Biochemist: What is the target, and where does the binder sit on it?

Structural biologist: It is a YCII-related domain-containing protein from Alphaproteobacteria, possibly just one domain of it. The binder is a nanobody, modelled against a site made of strands, helices and neighbouring loops. Every structure and binding outcome here is a computational estimate, and none has been measured.

Biochemist: The target sequence is: MALTAKYLFIVSMDVEPEYEDLFNDVYDREHVPNICKVPGVITAYRLKLEEAELSVGSRAANKSAETPQKYMAIYELERADIPGSDAWAAQAEIGLWSTKVRPHTLNRRHELRKIL

The starting nanobody, numbered sequentially rather than by an antibody scheme, is: QVQLQESGGGLVQPGGSLRLSCAASGFTSSFYTMGWFRQAPGKEREFVAASSWMSGKTNYADSVKGRFTISTDNAKNTVYLQMNSLNSGDTAVYYCAAADFSVGLTTDPAKYEYWGQGTQVTVSS

The two are predicted to dock like this:
Amino acid sequence: MALTAKYLFIVSMDVEPEYEDLFNDVYDREHVPNICKVPGVITAYRLKLEEAELSVGSRAANKSAETPQKYMAIYELERADIPGSDAWAAQAEIGLWSTKVRPHTLNRRHELRKIL
Amino acid sequence: QVQLQESGGGLVQPGGSLRLSCAASGFTSSFYTMGWFRQAPGKEREFVAASSWMSGKTNYADSVKGRFTISTDNAKNTVYLQMNSLNSGDTAVYYCAAADFSVGLTTDPAKYEYWGQGTQVTVSS
Repeated sequence: MALTAKYLFIVSMDVEPEYEDLFNDVYDREHVPNICKVPGVITAYRLKLEEAELSVGSRAANKSAETPQKYMAIYELERADIPGSDAWAAQAEIGLWSTKVRPHTLNRRHELRKIL
Repeated sequence: QVQLQESGGGLVQPGGSLRLSCAASGFTSSFYTMGWFRQAPGKEREFVAASSWMSGKTNYADSVKGRFTISTDNAKNTVYLQMNSLNSGDTAVYYCAAADFSVGLTTDPAKYEYWGQGTQVTVSS
């Protein structure tokens, strides 16, 4: 069987407004490319929240008190254990992400989902 | 909204045992390196132990190996520190801390982004 994604690792967050340009630049130019070097990481997507109201019968479902995070990264993975690997940790420590950007992020959330 | 709350500290005689608890809220502890640090009067905060669910690994300071055990209960979002064979050198305020999973089992307190208020452990001489 050819290698295909079996899991999605999803990281969402906000960023301090003063650091937003640095956040996006380092995330796109450095952090995502470094993580994609980790064995078993197939590809990644960076996403920004698009504010759209979707009517699905009831507007009550769209009146959540909690605002979703503005930014998201999705990593397609071969295995569930890849984010906890030494290889991932090593790549995440390279460059400016861990020292200059991550301290200025807010509301960070993680999800790991199996593709059915 | 993120909180780390330690409990279980107290006064104990040399050779005694204590179990510290750290209840986490506002984040899922299994995606974080959970650590214990301690600070004695007049000294810098020092690493004690760390656990990462994501990697399945633990790390201990040399001074506590074989005497202290870090463990987790992910269903309760709680980390524990079992401390056995306590001696006067273990007297300190103990802090629970959390770092993003990606930093691994770091001993560097600057890498930990969330901290509890601390709980006092006193080993009588």

How do they meet?

Structural biologist: The binder's Phe31 in CDR1 and Phe101 in CDR3 cover a patch around target Phe9 and His110, while CDR2 rests against target Pro83 and Gly84. Salt bridges link the binder to target Asp86, Glu93 and Arg108. This design is our first reference, the best so far against which a variant is judged.

Biochemist: What does p.Ser102Tyr do in CDR3?

Structural biologist: It brings a large predicted loss. Binder Ser102 hydrogen-bonds to target Arg102, whereas the tyrosine variant has no reliable placement on the target. The ring may be too bulky here.

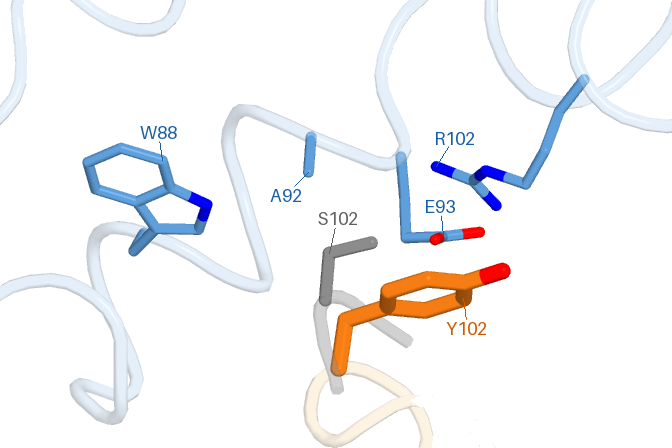
The p.Ser102Tyr swap, old side chain gray and new one orange, with target Trp88, Ala92, Glu93 and Arg102 in blue. Only one of the repeated predictions is pictured each time, with dashes for its possible hydrogen bonds; the text counts only contacts that most of the models share.

Biochemist: And p.Ser55Gly in CDR2?

Structural biologist: That variant is far less likely to bind, by the model. The serine lies against target Gly84, and without it no convincing complex emerges. Glycine might both remove that contact and loosen the loop.

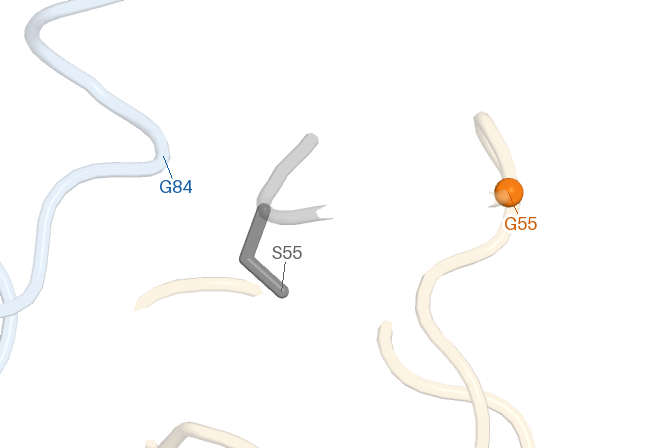
The p.Ser55Gly variant laid onto the reference pose, beside target Gly84.

Biochemist: How does p.Ser102Asp fare?

Structural biologist: It is expected to reduce affinity, so serine stays. Aspartate turns the hydrogen bond with target Arg102 into a salt bridge and also touches target Ala92. Those contacts look favorable and do not explain the loss.

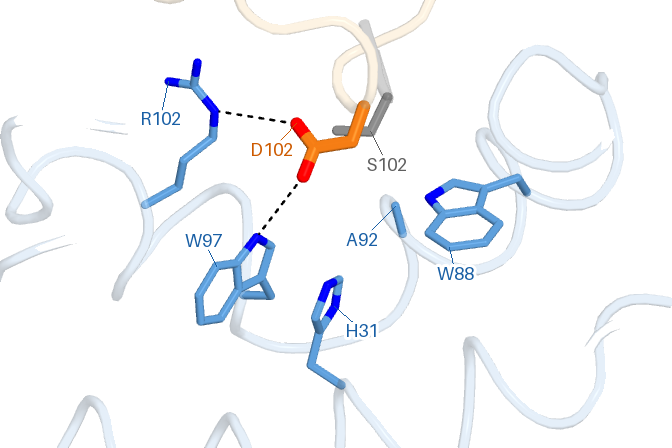
The p.Ser102Asp swap among target His31, Trp88, Ala92, Trp97 and Arg102.

Biochemist: What about p.Phe31Tyr, p.Met54Phe, p.Ser55Gly and p.Phe101Ile together?

Structural biologist: The predicted loss is large. In the reference, Phe31 covers target Phe9, His110, Glu111 and Leu112, and Phe101 nestles among target Phe9, Pro83, Trp88 and His110. Met54 and Ser55 meet target Pro83 and Gly84, respectively. The variant cannot be placed with confidence, but p.Ser55Gly does that alone, so the other swaps cannot be judged individually.

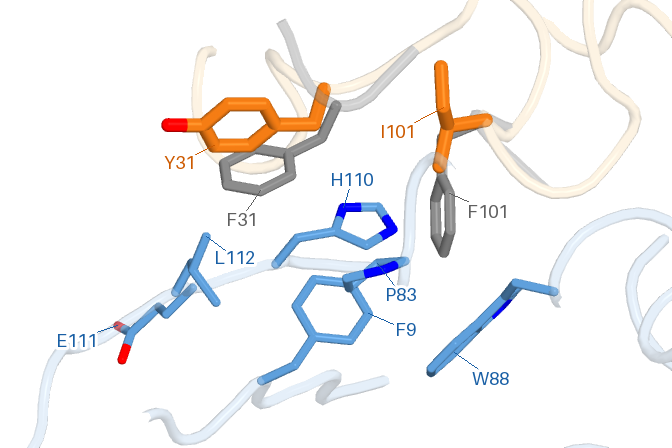
The p.Phe31Tyr and p.Phe101Ile swaps laid onto the reference pose, with target Phe9, Pro83, Trp88 and His110.

Biochemist: What happens with p.Ser102Ile?

Structural biologist: Affinity is expected to fall sharply. Isoleucine lacks the hydroxyl that bonds to target Arg102, and no dependable pose is found. A branched, nonpolar side chain probably makes a poor neighbour for that charge.

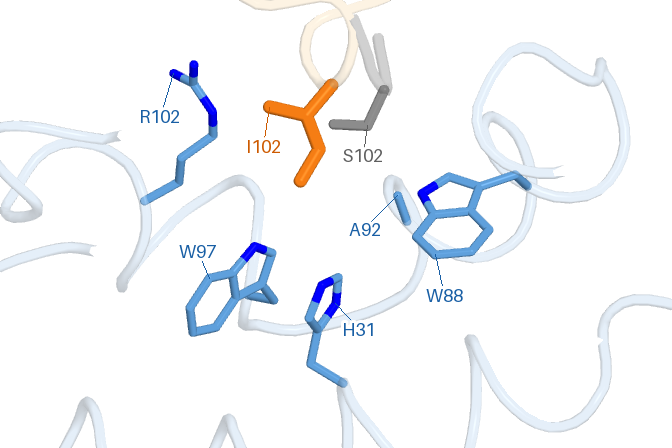
The p.Ser102Ile swap near target Trp88, Ala92, Trp97 and Arg102.

Biochemist: And combining p.Ser29Leu, p.Ser52Asn, p.Trp53Glu and p.Ser102Asp?

Structural biologist: This is a predicted gain, and all four swaps enter the new reference. Binder position 29 in CDR1 and positions 52 and 53 in CDR2 make no persistent target contact before or after. Asp102 rests against target Ala92, replacing serine's hydrogen bond to target Arg102. Since aspartate alone is unfavorable, something among the other swaps presumably helps, perhaps through loop shape, but the contacts do not say what.

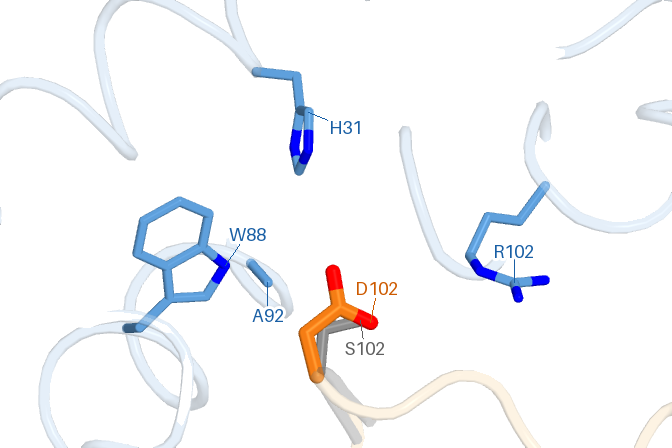
The p.Ser102Asp swap in the combined variant, with target His31, Trp88, Ala92 and Arg102.

Biochemist: From that reference, what does p.Asp102Asn do?

Structural biologist: By the model, it makes binding less likely. Asparagine keeps the contact with target Ala92 and hydrogen-bonds to target Trp88. Elsewhere, binder Tyr32 gains a hydrogen bond to the backbone of target Arg108 and binder Met54 reaches target Gly84, but binder Asp100 loses its hydrogen bond to target His110. That loss, or the missing negative charge near target Arg102, may outweigh the additions.

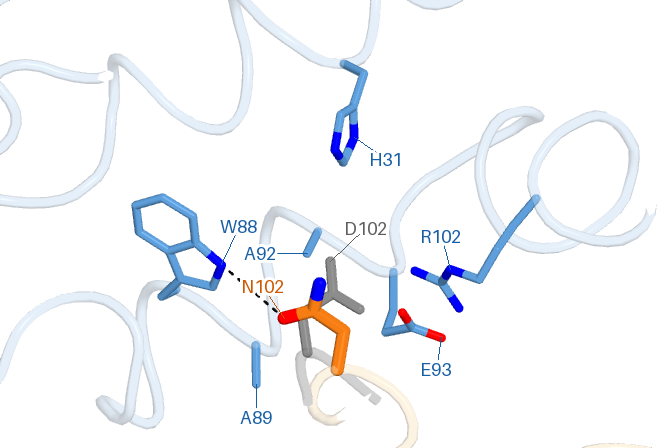
The p.Asp102Asn swap with target Trp88, Ala89, Ala92, Glu93 and Arg102.

Biochemist: Suppose CDR3 takes p.Phe101Trp, p.Val103Ile, p.Gly104Leu and p.Lys111Ser?

Structural biologist: That set is expected to reduce affinity greatly. In the reference, Phe101 occupies the aromatic patch, Val103 and Gly104 only graze target Glu93 and Ala89, and Lys111 forms a salt bridge with Glu93. The variant has no trustworthy pose. Added bulk or the missing charge could be responsible.

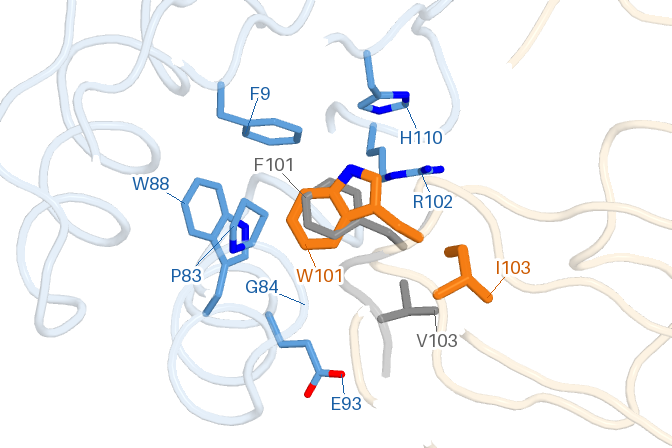
The p.Phe101Trp and p.Val103Ile swaps with target Phe9, Pro83, Trp88, Glu93 and His110.

Biochemist: How about p.Tyr32Phe, p.Ser55Gln, p.Lys57Ser and p.Asp100Arg?

Structural biologist: Together they give a large predicted loss. Beforehand, Tyr32 leans on target His110, Ser55 meets target Gly84 and Lys57 pairs with target Asp86. Asp100 forms a salt bridge with target Arg108 and a hydrogen bond to His110. Afterwards, the binder's position is uncertain. Arginine at 100 could repel Arg108, although no variant isolates that swap.

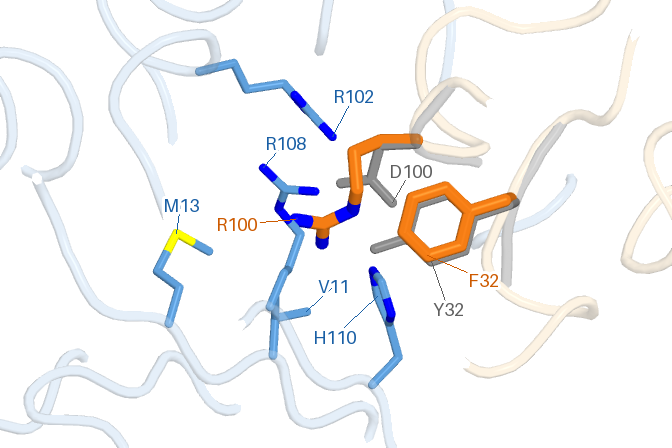
The p.Asp100Arg and p.Tyr32Phe swaps laid onto the reference pose, with target Arg102, Arg108 and His110.

Biochemist: What comes of p.Asp102Phe?

Structural biologist: Binding becomes far less likely, by the model. Aspartate's fit against target Ala92 gives way to a complex with no reliable arrangement. As with tyrosine and isoleucine, a large, mostly nonpolar group seems unsuited here.

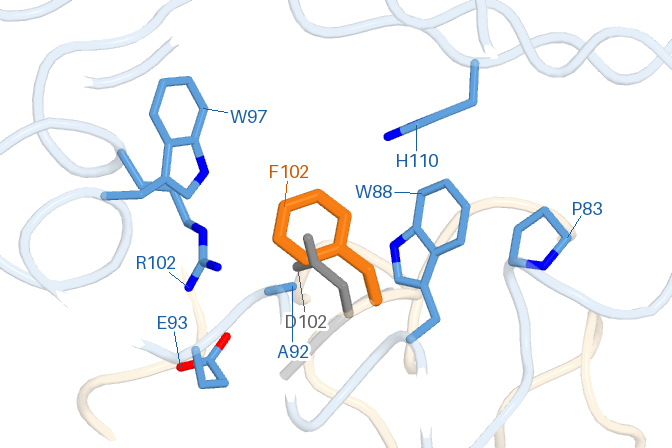
The p.Asp102Phe swap with target Trp88, Ala92, Glu93, Trp97 and Arg102.

Biochemist: And p.Phe31Leu, p.Ser55Arg, p.Phe101Met and p.Asp102His in one variant?

Structural biologist: Expected affinity drops steeply. The swaps remove both rings lying against target Phe9 and His110, and enlarge the residues beside target Gly84 and Ala92. No credible pose remains, and the blame cannot be divided among them.

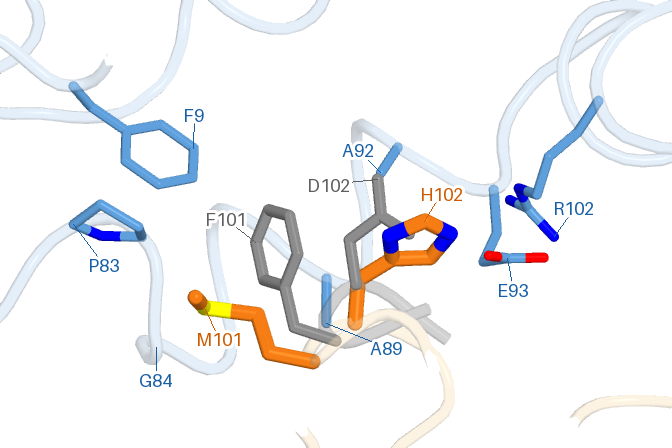
The p.Asp102His and p.Phe101Met swaps with target Phe9, Pro83, Ala92 and Arg102.

Biochemist: What does p.Phe31Met do alone?

Structural biologist: It produces a large predicted loss. In this reference, Phe31 contacts target Phe9, His110 and Glu111. Methionine keeps the latter two and reaches target Leu112, but loses Phe9. That suggests the contact between aromatic rings matters, and a flexible hydrophobic chain is a poor substitute.

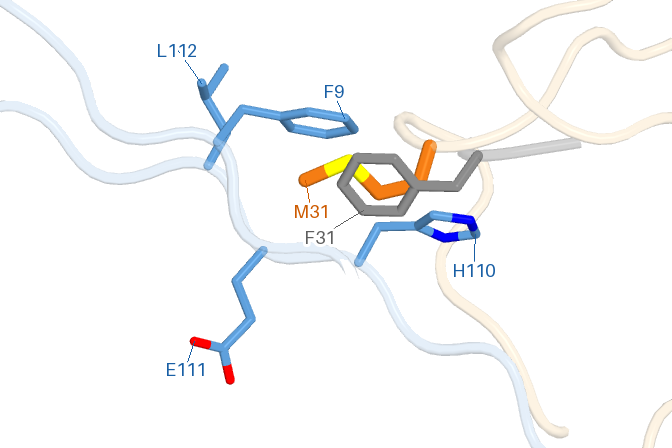
The p.Phe31Met swap with target Phe9, His110, Glu111 and Leu112.

Biochemist: And next door, p.Tyr32Asn?

Structural biologist: This swap is expected to reduce affinity. Tyrosine rests against target His110, while asparagine makes no lasting target contact, probably because it is too short to take the ring's place.

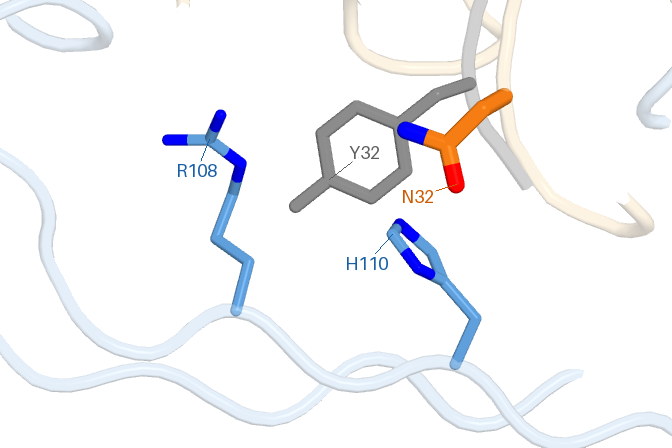
The p.Tyr32Asn swap beside target Arg108 and His110.

Biochemist: How does p.Asp102Gly compare with the reference?

Structural biologist: It is much less likely to bind, by the model. Where aspartate sits against target Ala92, glycine only brushes target Ala89, Ala92 and Glu93. Avoiding bulk is apparently not enough, and the position seems to need a small polar side chain.

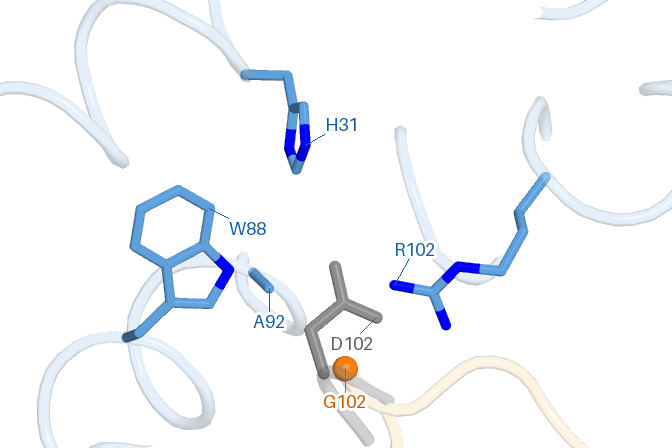
The p.Asp102Gly swap with target His31, Trp88, Ala92 and Arg102.

Biochemist: What about p.Ser30Phe in CDR1?

Structural biologist: It is expected to enhance affinity, and the variant becomes the reference. Serine has no consistent target contact, whereas phenylalanine lies against target Leu112. Covering that nonpolar side chain plausibly extends the hydrophobic interface. Binder Asp100 loses its close packing with target Arg108 but keeps the salt bridge.

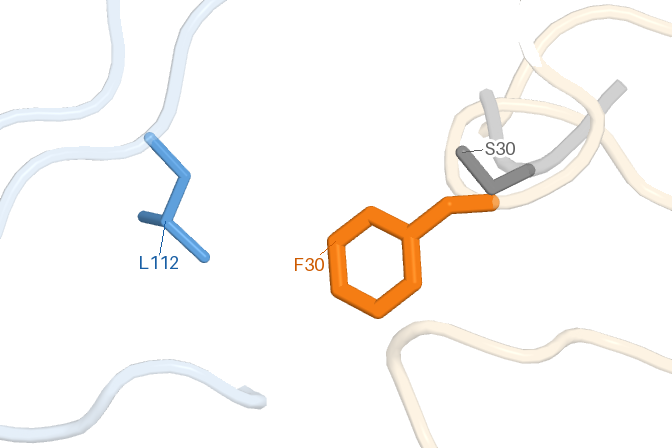
The p.Ser30Phe swap beside target Leu112.

Biochemist: Which design is best overall?

Structural biologist: The one carrying p.Ser29Leu, p.Ser30Phe, p.Ser52Asn, p.Trp53Glu and p.Ser102Asp. It shows a large predicted gain over the start, although confidence in its modelled interface is only moderate.

Its sequence is: QVQLQESGGGLVQPGGSLRLSCAASGFTLFFYTMGWFRQAPGKEREFVAASNEMSGKTNYADSVKGRFTISTDNAKNTVYLQMNSLNSGDTAVYYCAAADFDVGLTTDPAKYEYWGQGTQVTVSS

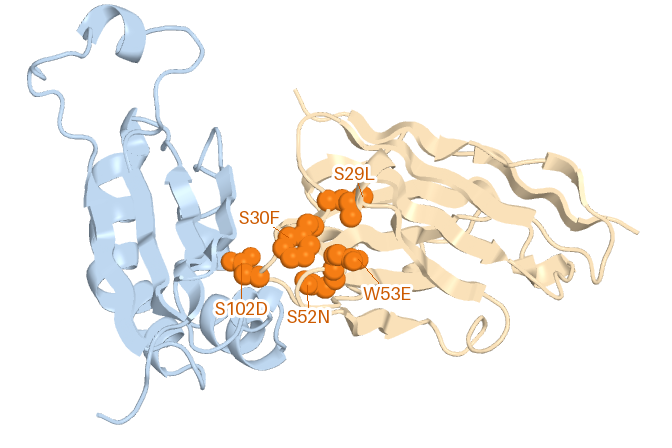
The whole final complex, target pale blue and binder pale orange, with side chains that differ from the start as orange spheres.

Biochemist: So what does this target want from a binder?

Structural biologist: The predictions favor an aromatic core. Binder Phe31 and Phe101 share target Phe9 and His110, with Phe30 against target Leu112 and Tyr32 against His110. Single swaps support the rings at 30, 31 and 32, while the case for Phe101 rests on its contacts and on combined swaps. In CDR2, Met54 adds nonpolar contact with target Phe9 and Pro83, and Ser55 sits against target Gly84.

Around that core, the favored design matches charges: binder Asp100 and Glu113 with target Arg108, binder Lys111 with target Glu93, and binder Asp102 with target Arg102. Binder position 102 appears to want something small and polar. Aspartate trails serine in the starting design, but beats asparagine, glycine and phenylalanine once its companion swaps are present.

The predictions argue against bulky or nonpolar residues at 102, glycine at 55 or 102, and removing the rings at 31 or 32. They also disfavor every variant here that replaces several contacting residues at once, and instead favor keeping the aromatic core while adding hydrophobic contact at its edge.